# A minibinder for acylphosphatase from Micrococcaceae

The target is acylphosphatase from Micrococcaceae.

Target sequence: MSPHYIGTMADAADHDAGQDVRLRARVEGVVQAVGFRYWTVRKAEELSLTGTVRNEDDGTVAVVVEGPQSVVLEFRRWLGSDDAPGRVDHVEESVSPATGEFSSFDVVY

Starting minibinder sequence: PTPAERRVHALIDEVDDDMLVVLSRMMRLERRAAAGEIDLEDPEEGAVYRALRARLRVLERRYKRLAAELRRLEAAR

In silico complex, binder last:
């Protein structure tokens, strides 16, 4: 009998909880021409997150961040908070495993 | 939005563009320093960086004043 086919599944789950994630957010509202990109860069740098922020032609702001799940969650809370500039009406978001492709947080045009 | 609000929005947009340009230049210098190409603490090599930082602080203060003015105009409707 294989002695190890059930054994350490809980340990694997605990280890996976620390893996980096990617949050991709499309931010809708009054979010262009209100300082949103600038303060998003400042917040991402404060939290040591990598990724990008970009104004879209449709008036939304596209944000991508990568980092530890708990830190990315803190960033996500900030996006919808009174501390974020402008007025965020809706955030369309998805979360996936981080790719590690970013070395910094940058504005993309 | 009222005409006054539109004028303040336009001023914020201008400051936002300026802050992004300054920030981009500062971040480029920070990356060069991390690569060992320049020393931001050196009086000569760090002079541009210090000037950009000072300008950014001025722009941030202007942004905060304009954002506060916009909130006052919106509350007065």

All structures and mutational effects described here come from computation, and none has been measured.

## Trial 1: E to K at position 60

Mutating E to K at position 60, in the binder's second helix, is predicted to impair binding. E60 hydrogen-bonds to target Y38, lies against Y38 and W39, and forms a salt bridge with R42. The lysine variant cannot be placed reliably on the target, plausibly because it gives up these interactions and brings a positive charge toward R42. The starting design remains the template, the best design so far on which each mutation is made.

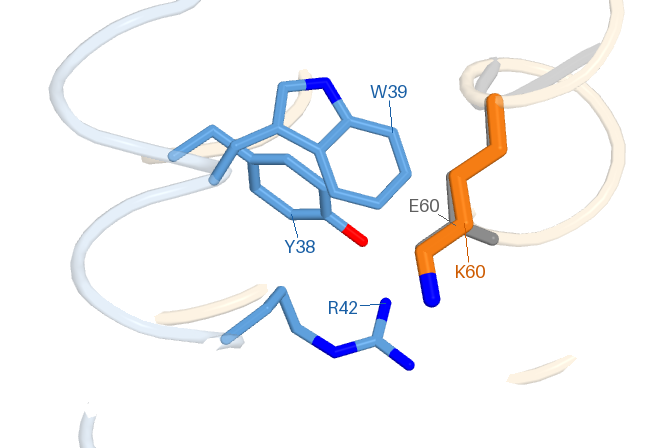
E to K at position 60, overlaid on the template's pose, with the old side chain gray, the new one orange, and target Y38, W39 and R42 blue. These views use one predicted model apiece and draw its polar contacts as dashes; the discussion ignores those that don't recur across predictions.

## Trial 2: G to A at position 46

With G to A at position 46, the design is expected to be a much stronger binder, and it becomes the template. Neither residue makes lasting contact with the target. Elsewhere, binder D16 gains a hydrogen bond to the backbone of target G35, while binder D16 and D17 lose their salt bridges to target R37. These shifts do not readily explain so large a gain. Alanine favors helices more than glycine does, so it may steady the second helix, where it sits.

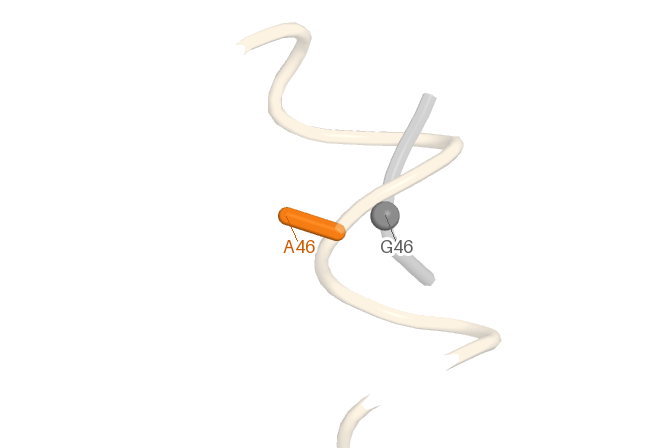
G to A at position 46, with no target residue near enough to be shown.

## Trial 3: M to I at position 19

The mutation M to I at position 19, in the first helix, is predicted to destabilize the complex greatly and is dropped. M19 rests against target Y38, whereas the variant has no well-defined binding mode. Isoleucine is shorter and branches near the backbone, so it may be unable to follow the ring as flexible methionine does.

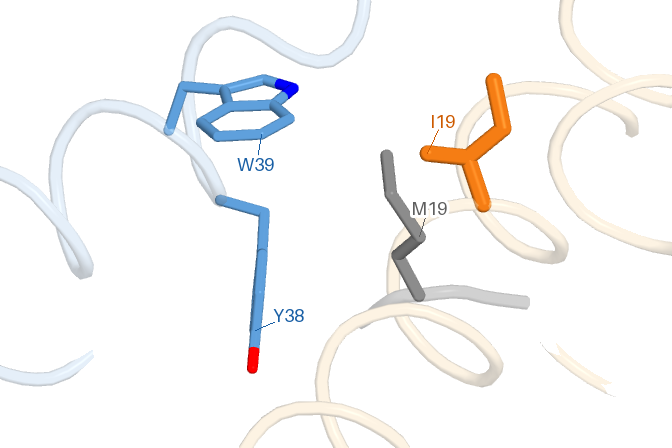
M to I at position 19, beside target Y38 and W39.

## Trial 4: L to K at position 20

Changing L to K at position 20 is predicted to impair binding severely, so leucine stays. From the first helix, L20 nestles against target R37 and Y38. With lysine, no dependable model of the complex emerges. A likely cause is that a charge is costly to bury here, particularly beside an arginine.

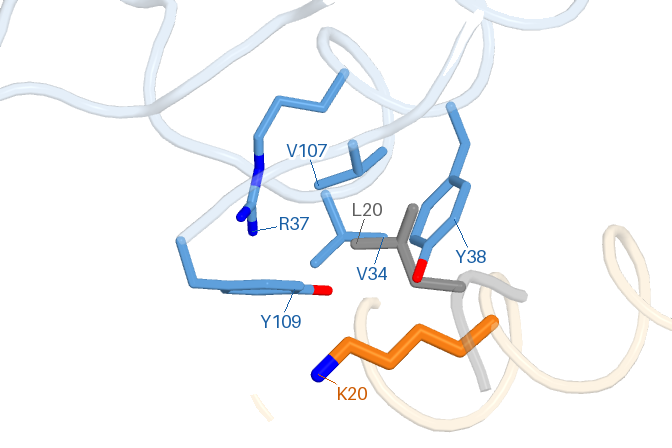
L to K at position 20, with target V34, R37, Y38, V107 and Y109.

## Trial 5: E to D at position 60

A much weaker binder is expected from E to D at position 60, and the template is unchanged. The variant's placement on the target is uncertain. Aspartate keeps the charge but is one methylene shorter, which suggests that glutamate's reach is needed to engage target Y38, W39 and R42 together.

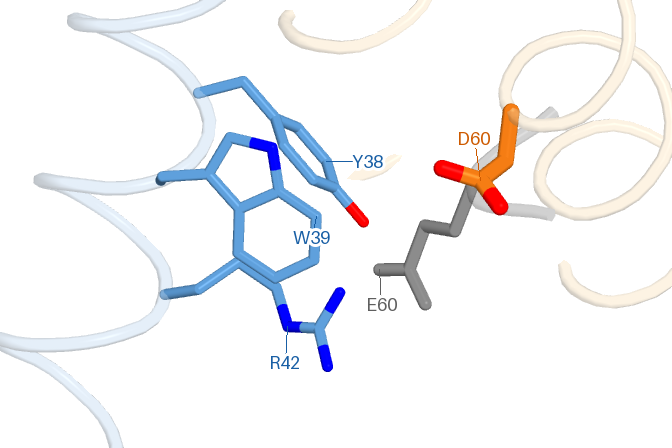
E to D at position 60, facing target Y38, W39 and R42.

## Trial 6: M to Y at position 19

Mutating M to Y at position 19 is predicted to impair binding greatly, and methionine is retained. The template's contact between M19 and target Y38 gives way to a complex that cannot be modelled with confidence. Since both isoleucine and tyrosine fare badly, the site seems to suit a slender, flexible side chain.

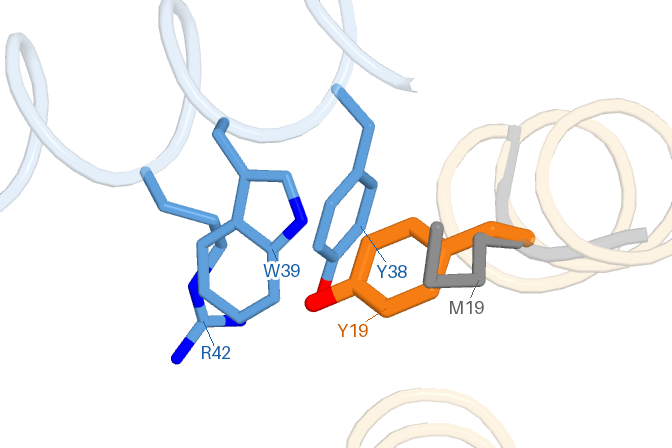
M to Y at position 19, overlaid on the template's pose, with target Y38, W39 and R42.

## Trial 7: E to R at position 30

The mutation E to R at position 30 is predicted to improve binding and is carried forward. E30, late in the first helix, has no persistent partner on the target, but R30 forms a salt bridge with target E45. The long, positive side chain probably helps by extending the interface to an acidic residue that glutamate would tend to repel.

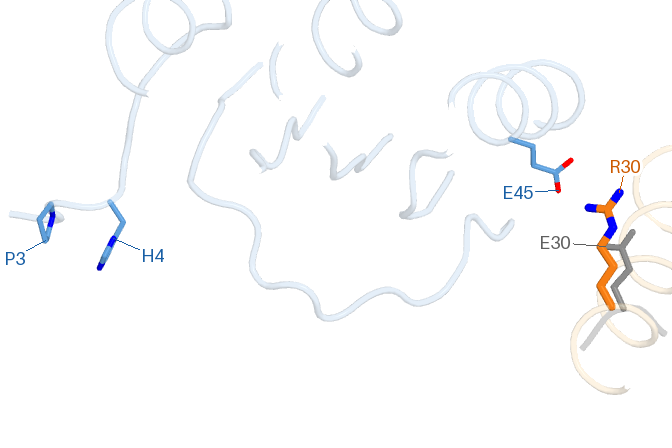
E to R at position 30, with target P3, H4 and E45.

## Trial 8: M to Y at position 27

With M to Y at position 27, the design is expected to be a weaker binder and is set aside. M27, in the first helix, only grazes target V41 and E45, while tyrosine leans on E45. Binder H9 gains a hydrogen bond to the backbone of target A33. Binder D16 trades its hydrogen bond to the backbone of target G35 for one to the backbone of Y38, and pairs with R37. The added contacts leave the setback unexplained, though the bulky ring may shift how the helix sits.

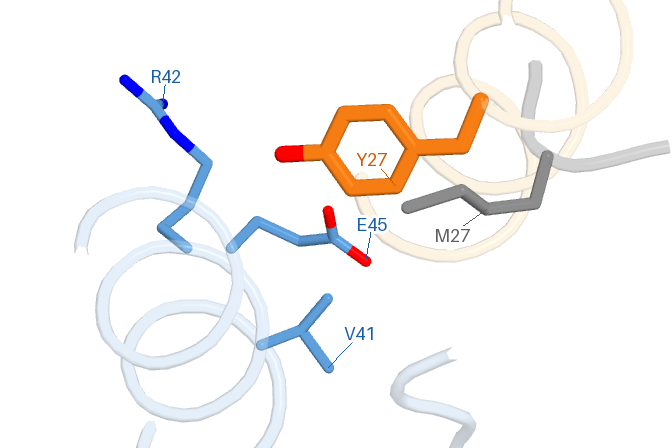
M to Y at position 27, near target V41, R42 and E45.

## Trial 9: D to E at position 16

Changing D to E at position 16, in the first helix, is predicted to stabilize the complex, and this variant becomes the template. D16 touches target G35 and hydrogen-bonds to its backbone. E16 lies against target G35, R37 and Y38, hydrogen-bonds to the backbone of F36, R37 and Y38, and forms a salt bridge with R37.

Target F36, R37 and Y38 begin a helix, where free backbone NH groups typically welcome an anion. The extra methylene probably lets the carboxylate settle there. Nearby, binder H9 and I12 gain contact with target A33, with H9 also bonding to its backbone, while binder K64 loses contact with target W39.

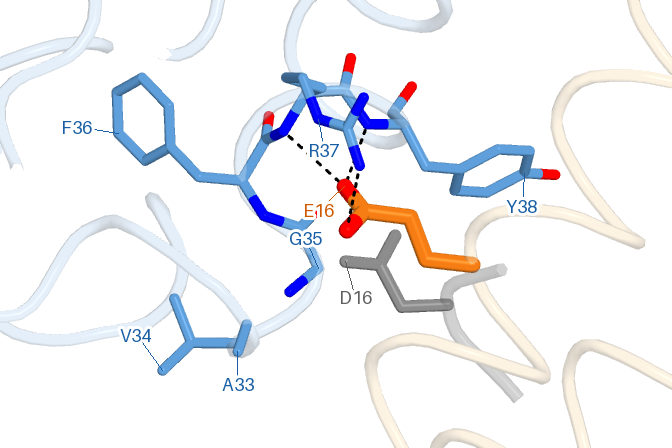
D to E at position 16, with the target segment from A33 to Y38.

## Trial 10: L to Y at position 23

The mutation L to Y at position 23 is predicted to leave binding essentially unchanged, and the template keeps leucine. Either side chain reaches from the first helix to target Y38, V41 and R42, and tyrosine also touches E45. However, binder R30 loses its salt bridge to target E45, and binder M27 loses contact with target V41. The gain and the losses may roughly cancel.

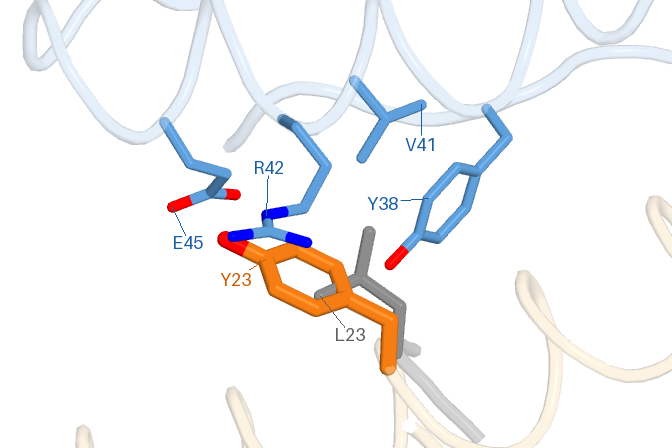
L to Y at position 23, with target Y38, V41, R42 and E45.

## Trial 11: L to M at position 20

A weaker binder is expected from L to M at position 20, which is not adopted. In the current template, L20 sits against target Y38 and V107. Methionine keeps these contacts and adds R37, but binder E16 loses its hydrogen bond to the backbone of target F36, and binder D17 loses the salt bridge it now makes with target R37. The longer side chain may disturb these polar neighbors.

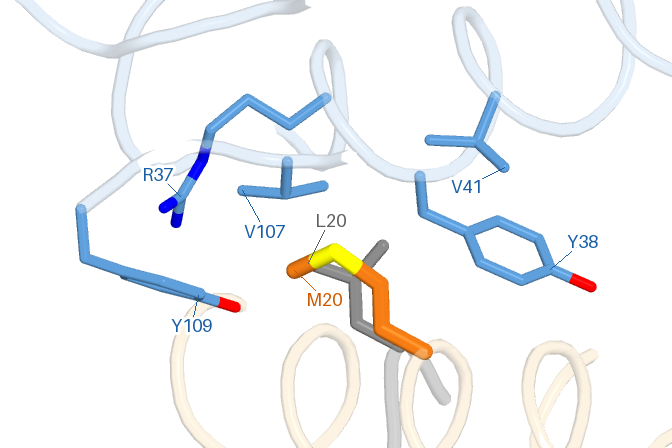
L to M at position 20, among target R37, Y38, V41, V107 and Y109.

## Trial 12: E to G at position 60

Mutating E to G at position 60 is predicted to destabilize the complex severely, so glutamate stays. Glycine keeps none of the contacts with target Y38, W39 and R42, and may also loosen the helix. Together with the lysine and aspartate trials, this points to a need for both negative charge and sufficient length.

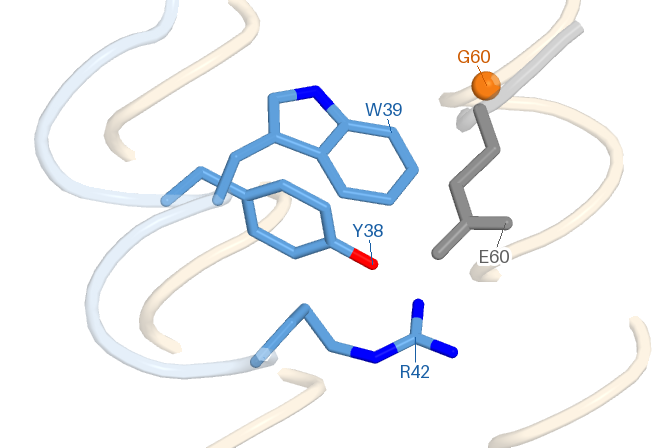
E to G at position 60, opposite target Y38, W39 and R42.

## Trial 13: I to Y at position 12

With I to Y at position 12, in the first helix, the design is expected to be a far weaker binder and is discarded. Like isoleucine, tyrosine contacts the target loop at A33 and V34, and it adds a hydrogen bond to the V34 backbone. Yet binder E16 loses its bond to the backbone of target F36, and neither E16 nor binder E60 still fits against target Y38. The large ring may be accommodated at the expense of the center of the interface.

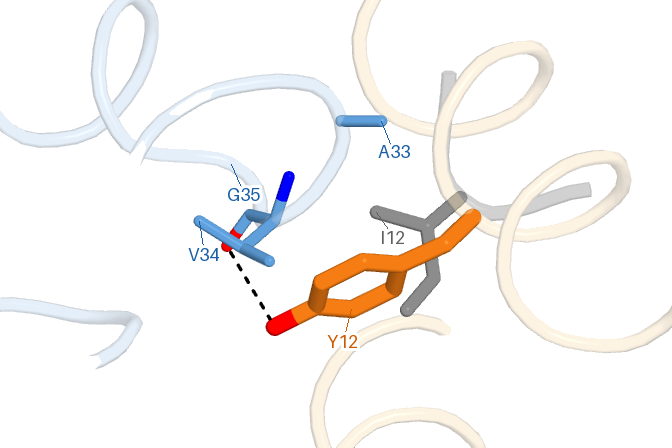
I to Y at position 12, beside target A33, V34 and G35.

## Trial 14: L to E at position 20

Changing L to E at position 20 is predicted to impair binding greatly, and the template stands. Glutamate still touches target Y38 and V107, and adds a salt bridge to R37 and a hydrogen bond to Y109. These bonds presumably fail to repay the cost of stripping water from a carboxylate in a largely nonpolar site. The poor outcome with lysine fits the same reading.

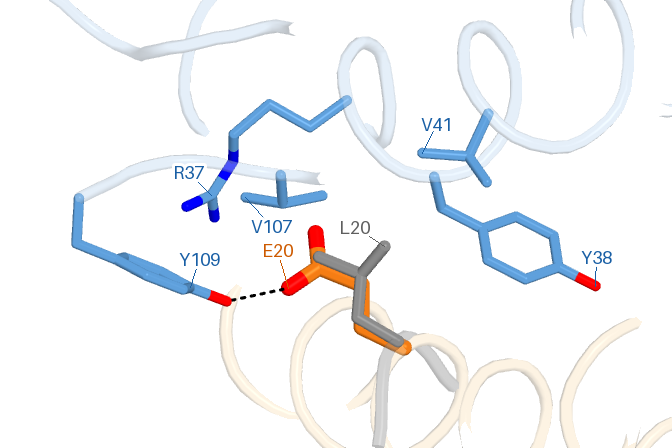
L to E at position 20, with target R37, Y38, V41, V107 and Y109.

## Trial 15: D to L at position 17

Predicted binding is about the same after D to L at position 17, so aspartate is kept. This first-helix position exchanges a salt bridge with target R37 for nonpolar contact with target Y109. The salt bridge appears replaceable, perhaps because binder D13 and E16 also pair with that arginine.

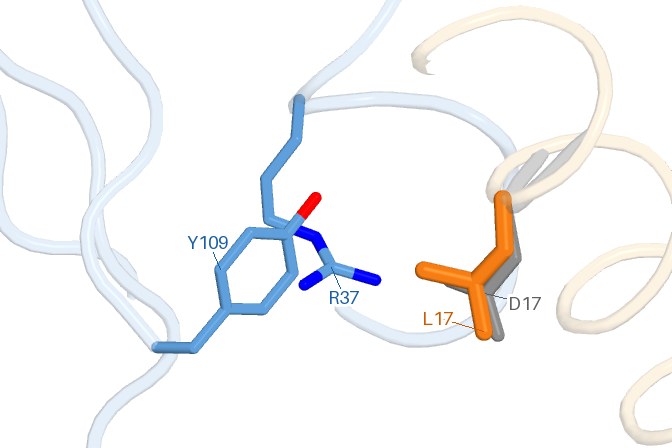
D to L at position 17, near target R37 and Y109.

## Trial 16: I to R at position 12

The mutation I to R at position 12 is predicted to destabilize the complex greatly and is not retained. Arginine hydrogen-bonds to the backbone of target A33 but gives up isoleucine's snug fit against A33 and V34. Binder H9 loses its hold on target A33, and binder D13 its salt bridge to target R37, although binder Y63 gains a hydrogen bond to the backbone of target G35. As with tyrosine, a larger and more polar side chain seems to unsettle the surrounding contacts.

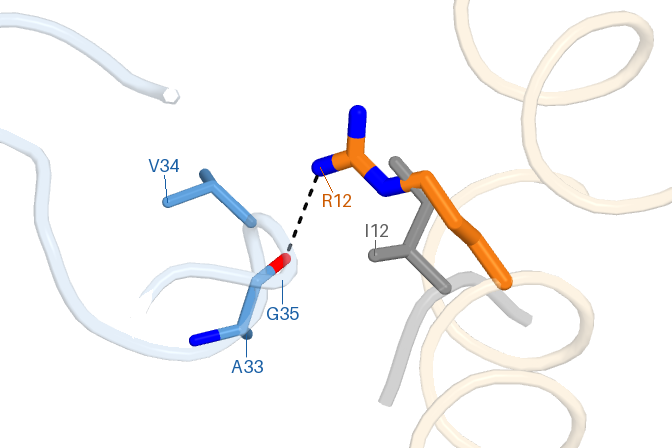
I to R at position 12, with target A33, V34 and G35.

## The final design

The best design is the template established in trial 9. It carries G to A at position 46, E to R at position 30 and D to E at position 16. It is expected to be a much stronger binder than the starting design, and its interface is modelled with confidence.

Final sequence: PTPAERRVHALIDEVEDDMLVVLSRMMRLRRRAAAGEIDLEDPEEAAVYRALRARLRVLERRYKRLAAELRRLEAAR

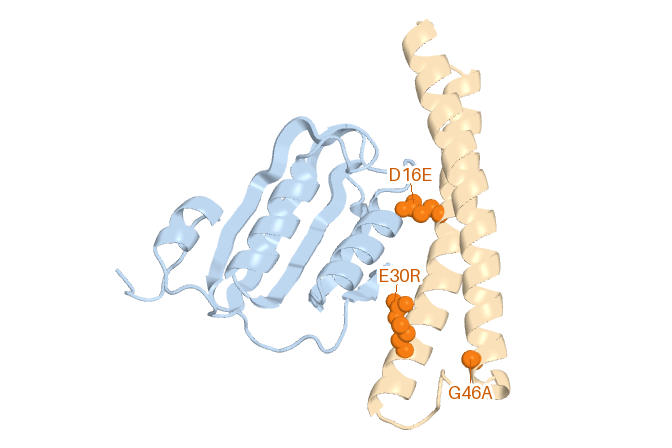
The final complex, with the target pale blue, the binder pale orange, and the mutated side chains E16, R30 and A46 as orange spheres.

## What this target wants from a binder

The predictions favor a nonpolar cluster around target Y38, supplied by binder M19, L20, L23 and the untested L56. Flexible methionine is preferred at position 19 and leucine at 20, while 23 also tolerates tyrosine. At position 12, compact isoleucine suits the target loop at A33 and V34.

Around this cluster, the predictions favor charged side chains with enough reach. Binder E16 meets the backbone at the start of the target helix, binder E60 engages target Y38, W39 and R42, and binder R30 pairs with target E45. Position 17 accepts either aspartate or leucine. Away from the interface, alanine is strongly preferred to glycine at position 46, possibly for helix stability.

The changes to avoid, by these predictions, are a charge or methionine at binder position 20, isoleucine or tyrosine at 19, tyrosine or arginine at 12, tyrosine at 27, and shortening or charge reversal at 60. New hydrogen bonds and salt bridges alone are a poor guide, since several variants gain them and are still expected to bind more weakly.